User: The target is Maturin from Danio rerio: MEFKELVDAAEKWCTGNPFDLIFAEDVDERRLDFYAEPGISFYVLCPDNLTGGTDNFHVWSESEDCLPFLQLAQDYISSCGKKTLLEVLDKVFRSFRPLLGLPDIDDDTFDQYHADVEEEPEPDHQQMGVSQQ

The starting antibody Fv, numbered sequentially along each chain, is: VH: EVQLVQSGAEVKKPGESLKISCKGSGYSFTRVFIGWVRQMPGKGLEWMGIIFMANSNTRYSPSFQGQVTISADKSITTAYLQWSSLKASDTAMYYCARVQYPGNDFVADLWGQGTLVTVSS VL: DIVMTQTPLSSPVTLGQPASISCRSSQSLQSVFGTNFLSWLQQRPGQPPRLLIYEASKRYSGVPDRFSGSGAGTDFTLKISRVEAEDVGVYYCMQSFKFLRTFGGGTKVEIK

Here is the predicted structure of the unmutated complex.
Amino acid sequence: MEFKELVDAAEKWCTGNPFDLIFAEDVDERRLDFYAEPGISFYVLCPDNLTGGTDNFHVWSESEDCLPFLQLAQDYISSCGKKTLLEVLDKVFRSFRPLLGLPDIDDDTFDQYHADVEEEPEPDHQQMGVSQQ
Amino acid sequence: EVQLVQSGAEVKKPGESLKISCKGSGYSFTRVFIGWVRQMPGKGLEWMGIIFMANSNTRYSPSFQGQVTISADKSITTAYLQWSSLKASDTAMYYCARVQYPGNDFVADLWGQGTLVTVSS
Amino acid sequence: DIVMTQTPLSSPVTLGQPASISCRSSQSLQSVFGTNFLSWLQQRPGQPPRLLIYEASKRYSGVPDRFSGSGAGTDFTLKISRVEAEDVGVYYCMQSFKFLRTFGGGTKVEIK
């Protein structure tokens, strides 16, 4: 995936949540930096599609306060299977939702609510809770 | 030498357009925001808006939304504040400020010298 | 918007004596990390603002240690332990809890 496509995806992702893309550079590494009020920041290093082999994203923060909240995304990155930028971002966002004053999305609560509905749910990113598939 | 240098003072008439500038130098401009602050004569400071230099996304304070345009040209490390039609009430000192990342708080740690705008008939 | 209220509006002080400036916010500026997103700025006559204190109590580089900040949540204080002639000016608190920052009304410190 070209770096421009990653930037476009990140910017689109930001329109659906309180994060802003504050930095994007493809010089030494393919880096995207995100910020949300109040003082929540992290960055993502994106794999180079041209090299193949490794599909490892890396997520980190220069704010030590934010580091513990990246664990869910880091665990996802370390798990088996292909990873996507949007899934990485959604894992980070889920961890920060309480700090952003947003309602928690509890997997058990979400599953219970949708289990009572007969209509087939859309399996895409409709709920921002991609782990709820 | 790390500084923000603003364009010079302006004397304008009501209805005229104006674009003032804020140029950064002596530091990396890669992870900064530029804020614009108004100070009316004899009054306090008012935050007008902020621009993310990396992608030019802007956020305006409600009283300035639709009243001014904030923009940037990151290739020359410059932010702009722009009016399409000046009013006499736009007479003020205008400051730009660098809001620096990283850390837990983005702080306004570097300020331009100010641009005095006078709008009178 | 977060409303910032400063008191007093004017603080005439004898040289060498302390000054104390209060700032109150309409909502808490404290994050879940315990960080208070409150800054103090100084504006000397005819000059741009200058950062003194950030995160309520952290002194910015090059700021003399006679300046100190304290407080949390909604109530904050800037103290000058011994006022010098160069400290004349207007002092502003500013919240950065929101991207759209707001200032207090300012407190003028002057020598009497």

Model: Every effect described here rests on how a model rates the predicted interface, so structures and outcomes alike are computed, not measured.

User: What does VL F33→L/F37→Y do in the first round?

Model: Predicted binding is essentially unchanged, so the starting design stays. VL F33 lies against target D65, C66, F69 and L99, and the smaller leucine keeps all but C66, suggesting this mostly hydrophobic patch does not require a ring. At VL 37, tyrosine keeps target G39 but loses P38. Elsewhere, VH R31 loses its salt bridge to target E62.

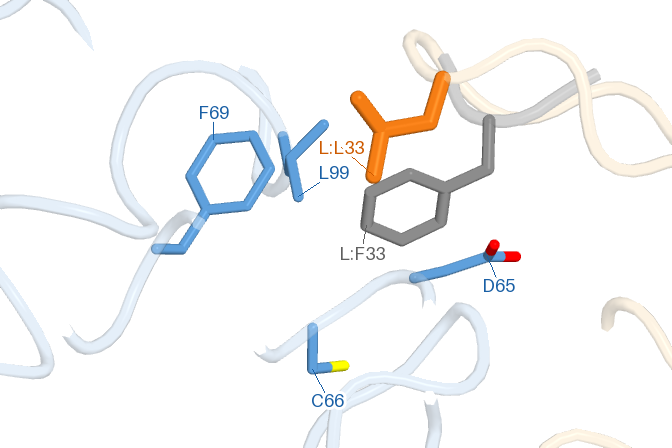
VL F33→L is shown with the old side chain in gray, the new one in orange, and target D65, C66, F69 and L99 in blue. The close-ups each come from a single predicted structure, whose polar contacts are dashed; a bond that most other predictions lack is treated as absent in the text.

User: What about VL V32→P/F33→L?

Model: Predicted binding is improved, and both replacements carry forward. Proline touches target L99 as valine does, and leucine again gives up only target C66. VH R31 trades its salt bridge with target E62 for one with D26, and VH F52 reaches target A24. Proline may help by stiffening the loop, but neither replacement is tested alone.

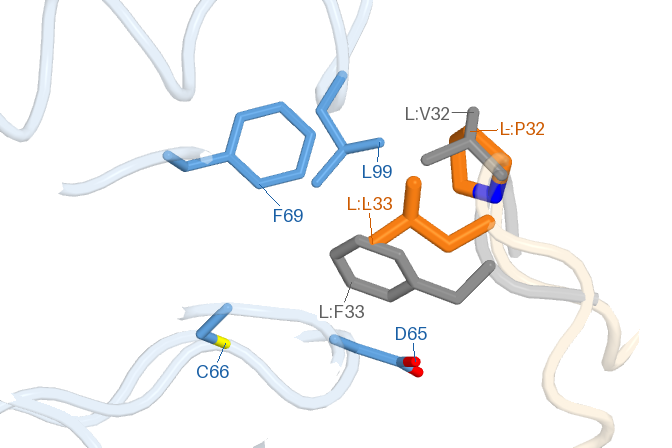
VL V32→P/F33→L appears beside target D65, C66, F69 and L99.

User: On that design, how does VH N57→K with VL F37→Y fare?

Model: It reduces predicted binding and is dropped. VH N57 rests against target I22, whereas lysine only grazes target F23. The VL tyrosine retains the phenylalanine's contacts with target P38 and G39. A long, charged side chain may be a poor match for the hydrophobic strand residues near VH 57.

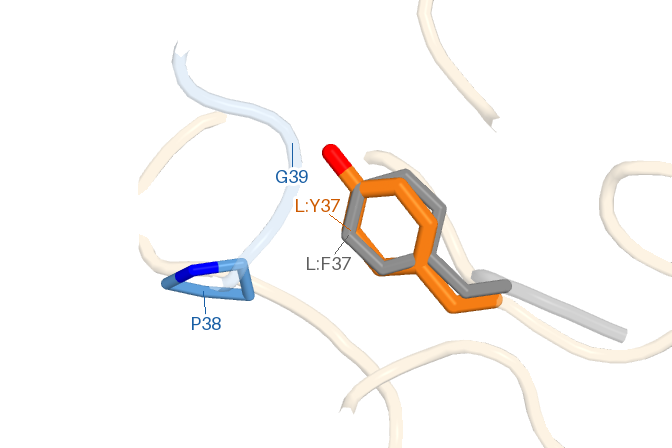
VL F37→Y is drawn with target P38 and G39.

User: And VH Y101→F with VL F97→M?

Model: Predicted binding is reduced, so neither is kept. Without its hydroxyl, VH 101 loses hydrogen bonds to target S41 and S61. It also leaves target E62, though it still lies against Y35 and S41. VL M97 keeps the contact with target P38, but a flexible chain may cover proline less well than an aromatic ring. Either change could be responsible.

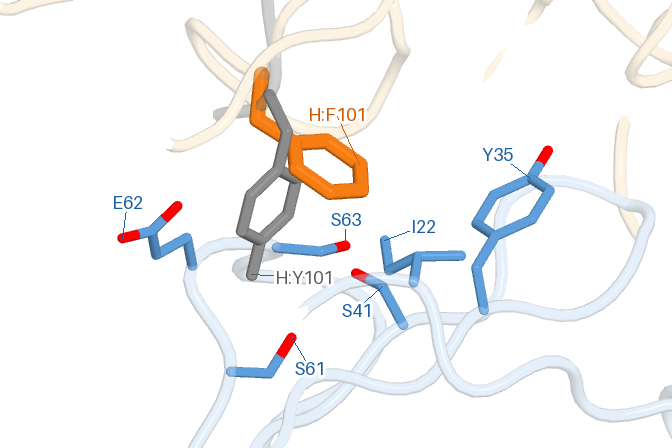
VH Y101→F is shown among target I22, Y35, S41, S61, E62 and S63.

User: What happens with VH N57→Q/V107→I?

Model: Predicted binding improves slightly, making this the best design so far. Glutamine keeps the contact with target I22 and adds a hydrogen bond to the backbone of target F23, plausibly because its amide reaches one carbon farther. VH 107 has no consistent target contact as valine or isoleucine, although an indirect contribution remains possible.

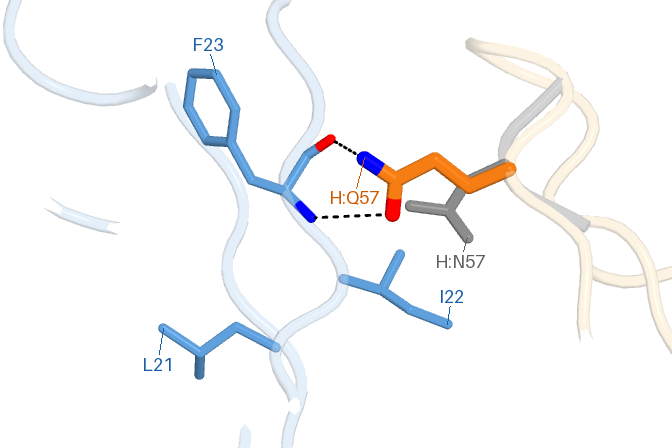
VH N57→Q sits alongside target L21, I22 and F23.

User: How about VH Y101→F with VL F37→Y?

Model: This leaves predicted binding about the same, and the pair is not adopted. In the best design so far, VH Y101 hydrogen-bonds to the backbone of target S63. Phenylalanine loses that bond, keeps touching target E62 and S63, and adds S41. VL Y37 gains a hydrogen bond to the backbone of target P38. The changes may offset each other, or both may matter little.

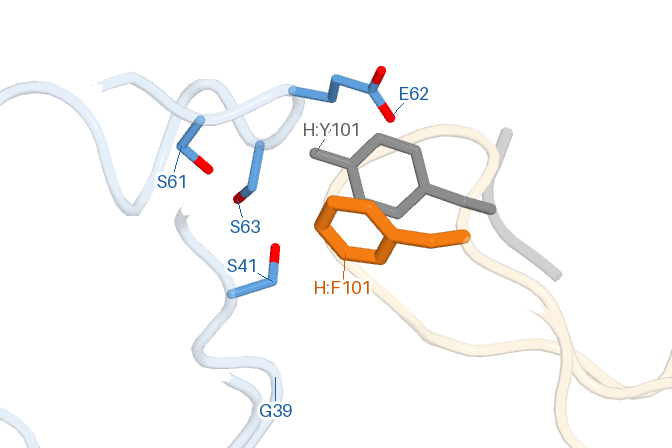
VH Y101→F appears with target G39, S41, S61, E62 and S63.

User: What comes of VH N55→M with VL P32→F?

Model: Predicted binding is reduced, and both are discarded. Methionine lies against target I22 and F23 but cannot replace the asparagine's hydrogen bond to the F23 backbone. VL F32 touches target L99, as proline does. The binder also shifts, losing salt bridges from VH R31 to target D26 and E29 and from VH R59 to target D20. The added hydrophobic contact apparently does not repay these polar losses.

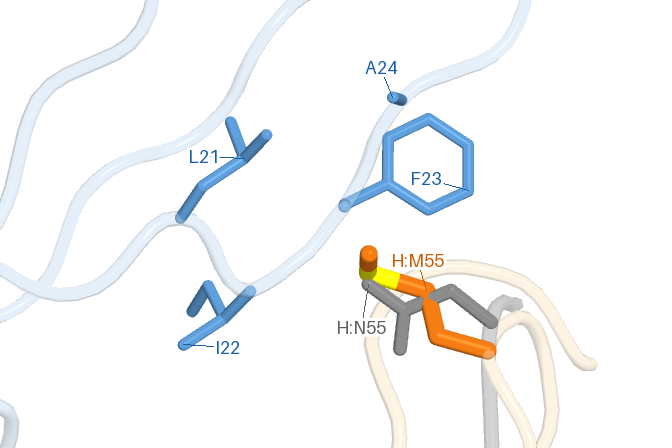
VH N55→M is drawn beside target L21, I22, F23 and A24.

User: And VH N104→S with VL T35→Y?

Model: The pair reduces predicted binding and is set aside. VH N104 hydrogen-bonds to target S63 and the backbone of E64 and D65, at the start of a helix, while the shorter serine bonds only to D65. VL Y35 keeps the threonine's hydrogen bond to target D65 and also presses against that residue. The thinner network at VH 104 is a plausible cause, though the tyrosine's bulk could contribute.

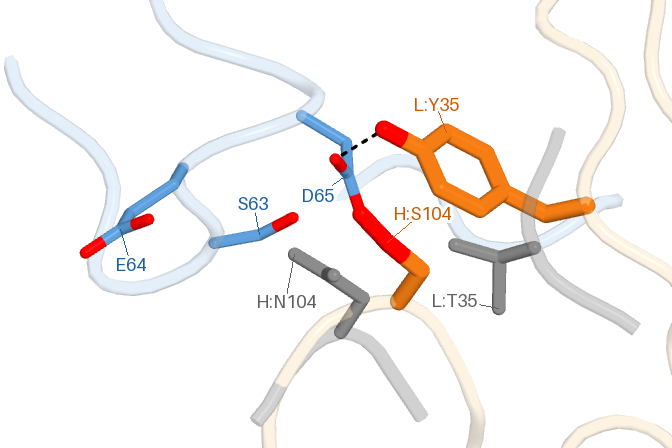
VH N104→S and VL T35→Y are shown with target S63, E64 and D65.

User: What does VL P32→V/L33→F do?

Model: Restoring these starting residues reduces predicted binding, so proline and leucine stay. Valine still meets target L99, and phenylalanine adds target C66 and L99 to the leucine's D65 and F69. However, VH R31 loses its salt bridges to target D26 and E29. As in round two, this VL loop seems to influence how the whole Fv sits, which may outweigh its local contacts.

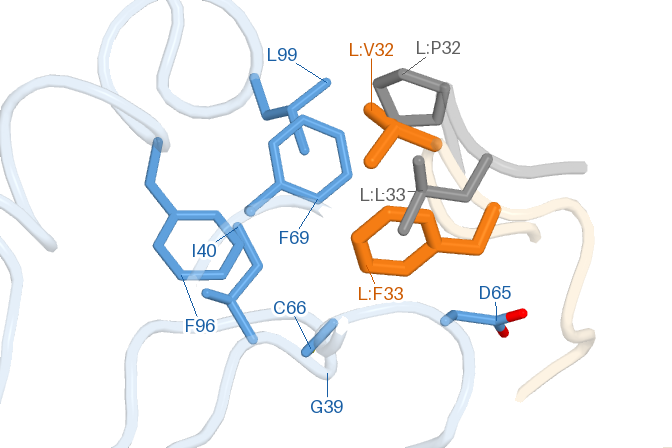
VL P32→V/L33→F appears with target G39, I40, D65, C66, F69, F96 and L99.

User: How does VH Q57→L with VL F97→W turn out?

Model: Predicted binding is reduced, and neither carries forward. Leucine keeps the contact with target I22 but has no amide to bond with the F23 backbone. Tryptophan rests on target P38 just as phenylalanine does, finding no new partner for its extra bulk. The lost bond, the larger ring or both could explain the result.

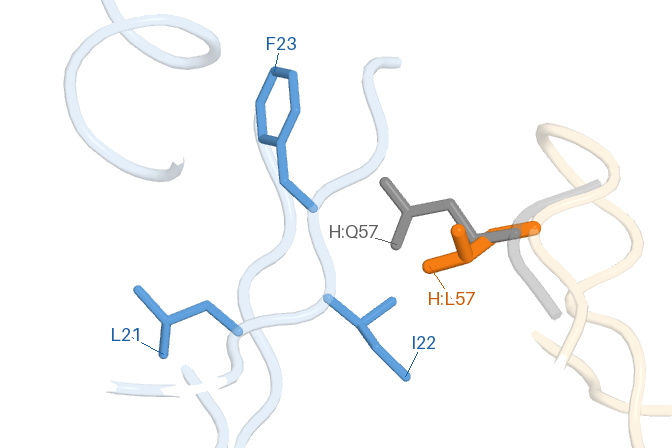
VH Q57→L is shown next to target L21, I22 and F23.

User: What about VH F106→P with VL F97→L?

Model: Predicted binding is greatly reduced, and the pair is rejected. In the best design so far, VH F106 lies against target Y35 and VL F97 against target P38. The variant cannot be placed reliably, so its contacts are unknown. Removing both rings probably weakens the central packing, and proline may also distort the VH loop.

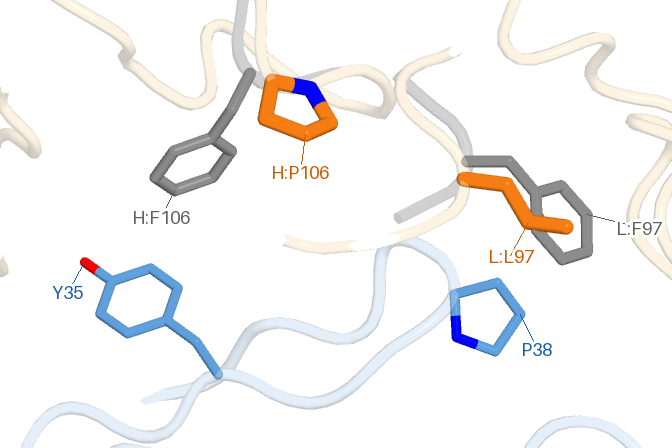
VH F106→P and VL F97→L are drawn with target Y35 and P38.

User: And VH F106→W with VL F37→Y?

Model: This round reduces predicted binding, so the best design so far stands. Tryptophan keeps target Y35 and adds I22, while VL Y37 leaves target P38 and hydrogen-bonds to the G39 backbone. The binder moves, and VH R31 exchanges its salt bridges to target D26 and E29 for one to E62. Since VL F37→Y also appears in two neutral pairs, the bulkier tryptophan is the likelier cause.

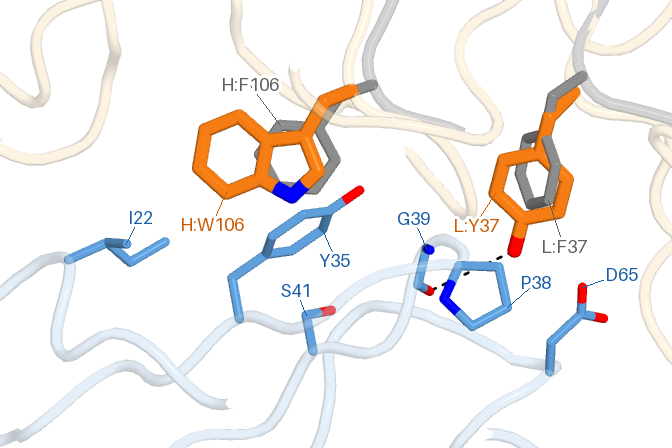
VH F106→W and VL F37→Y appear among target I22, Y35, P38, G39, S41 and D65.

User: What is the effect of VH R31→Y/G103→A?

Model: Predicted binding is sharply reduced, and both are dropped. VH R31 forms salt bridges with target D26, E29 and D33, despite lying near the target's own R31. VH G103 only brushes target E62 and S63. No dependable arrangement emerges for the variant. Losing a positive charge at an acidic patch is a likely cause, but alanine could also restrict a loop that needs glycine.

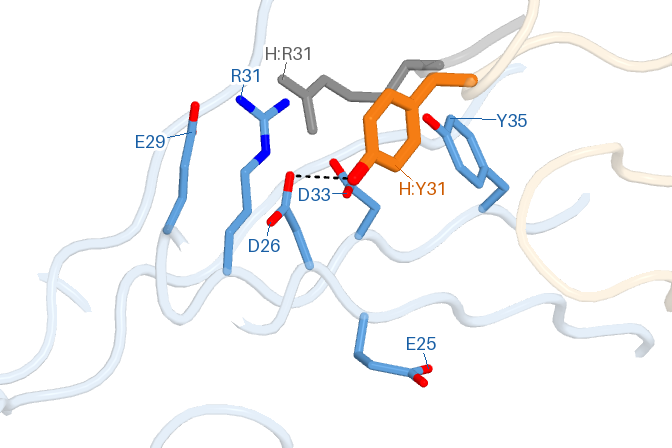
VH R31→Y is shown with target E25, D26, E29, R31, D33 and Y35.

User: How about VH F33→M/Q57→N?

Model: Predicted binding holds about level, and the design stays as it is. VH F33 touches target I22 and Y35, whereas methionine makes no lasting contact. Asparagine keeps target I22 but loses the bond to the F23 backbone. The contacts do not explain why these losses cost so little.

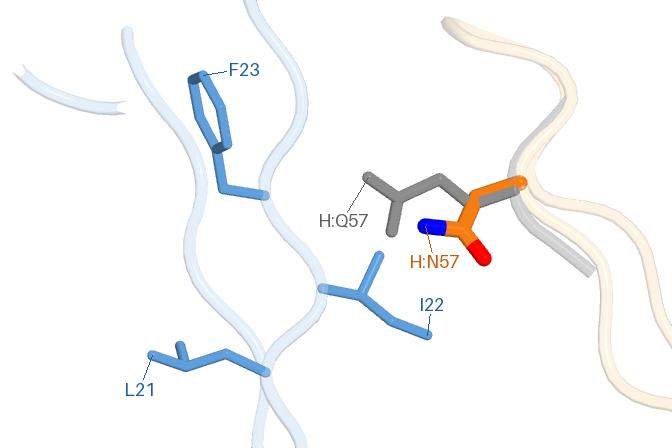
VH Q57→N is drawn alongside target L21, I22 and F23.

User: What happens with VH R31→V and VL L33→V?

Model: A large reduction in predicted binding follows, so neither is kept. Valine cannot form the arginine's salt bridges to target D26, E29 and D33, and at VL 33 it has less reach than the leucine that meets target D65 and F69. The new complex is too uncertain to read. A second large loss involving VH R31 points to that arginine, though neither round isolates it.

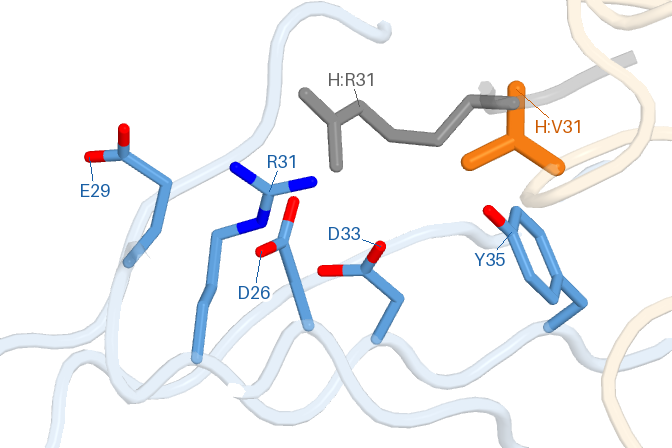
VH R31→V appears beside target D26, E29, R31, D33 and Y35.

User: And VH Q57→Y/N104→S?

Model: Predicted binding is reduced, and the pair is left behind. Tyrosine keeps target I22, but both VH 57 and VH N55 lose their bonds to the target F23 backbone. Serine loses the bond to target S63, yet this time retains those to the E64 and D65 backbone and adds another to D65. The damage may therefore lie more along the target strand.

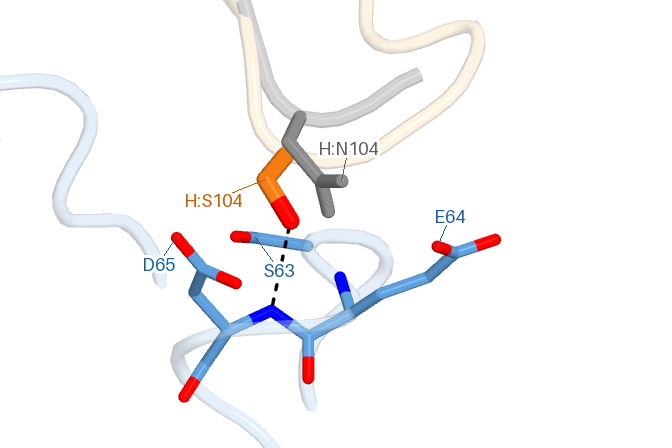
VH N104→S is shown with target S63, E64 and D65.

User: What does VH Q57→F/G103→Y give?

Model: It gives greatly reduced predicted binding and is not retained. Phenylalanine touches target I22, but the bonds from VH 57 and VH N55 to the target F23 backbone disappear again. VH Y103 merely skims target S63, where glycine skims E62 and S63, and VH R31 loses its salt bridge to target E29. Both pairs that replace VH G103 fare very poorly, hinting that the loop needs glycine's flexibility or small size.

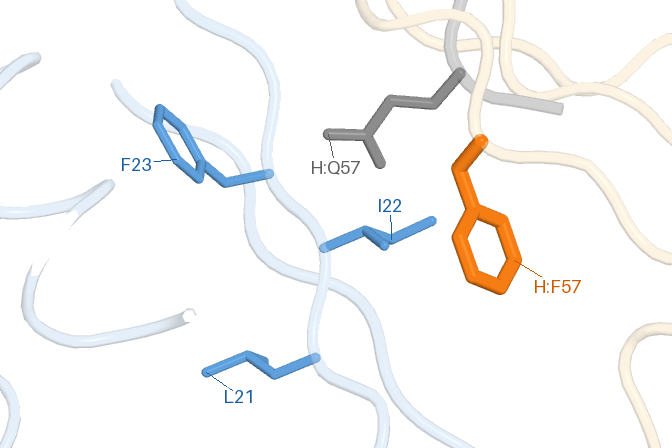
VH Q57→F sits next to target L21, I22 and F23.

User: How does VH F52→V/Y101→K fare?

Model: Predicted binding is improved, and both replacements are kept. VH F52 lies against target I22, A24 and Y35, while valine only grazes I22, F23 and A24. Lysine touches target S41, giving up the tyrosine's contacts with target E62 and S63. Gains appear nearby: VH T30 meets target D26, VH A54 meets target A24, and VH N55 hydrogen-bonds to target E25, although VH R31 loses its salt bridge to target D33. The smaller valine may let its loop settle against the strand, and lysine may suit the acidic surroundings even without a salt bridge. Their contributions cannot be separated.

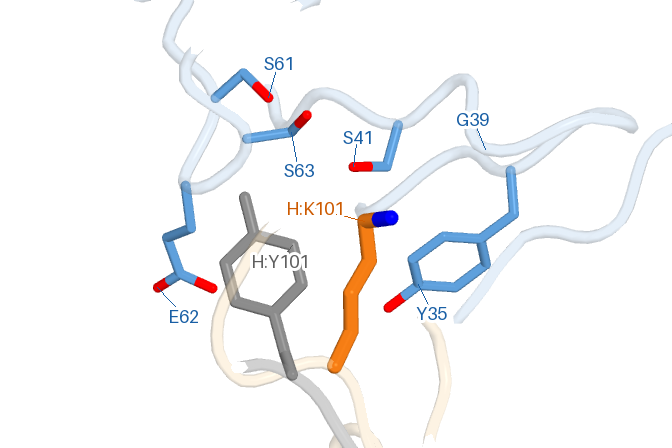
VH Y101→K is drawn among target Y35, G39, S41, S61, E62 and S63.

User: Which design is best overall?

Model: It carries VH F52→V/N57→Q/Y101→K/V107→I and VL V32→P/F33→L. Its predicted binding is greatly improved over the start, and its interface is modelled with confidence.

Its sequence is: VH: EVQLVQSGAEVKKPGESLKISCKGSGYSFTRVFIGWVRQMPGKGLEWMGIIVMANSQTRYSPSFQGQVTISADKSITTAYLQWSSLKASDTAMYYCARVQKPGNDFIADLWGQGTLVTVSS VL: DIVMTQTPLSSPVTLGQPASISCRSSQSLQSPLGTNFLSWLQQRPGQPPRLLIYEASKRYSGVPDRFSGSGAGTDFTLKISRVEAEDVGVYYCMQSFKFLRTFGGGTKVEIK

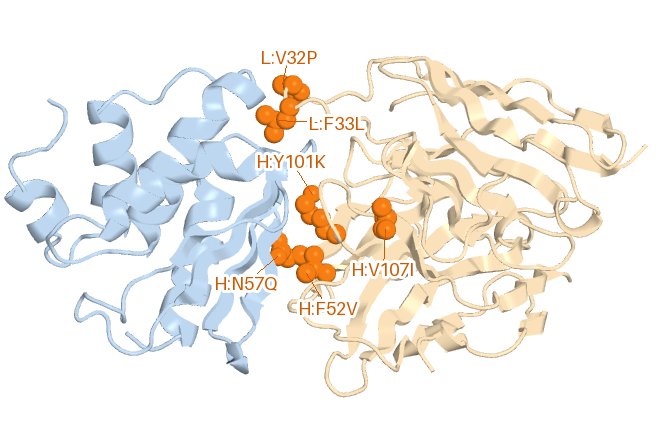
The whole final complex is shown with the target in pale blue, the binder in pale orange, and side chains that differ from the start as orange spheres.

User: What does this target want from a binder?

Model: The predictions favor positive side chains facing its acidic ones: VH R31 at target D26 and E29, VH R59 at target D20, and VL K98 at target E37, though the latter two are never varied. They also favor amides that bond to its backbone, with VH N55 and Q57 at target F23, and VH N104 at target E64 and D65.

In the center, the preferred design uses phenylalanines: VH F106 and VL F99 against target Y35, and VL F37 and F97 against target P38. VL P32 with L33 suits the patch around target F69 and L99, and a small VH V52 paired with K101 is favored over the original aromatic pair.

The predictions argue against removing VH R31, replacing VH G103, putting hydrophobic or aromatic residues at VH 55 or 57, shortening VH N104, and exchanging the rings at VH 106 or VL 97. Because every replacement comes in a pair, these single-position preferences remain inferences.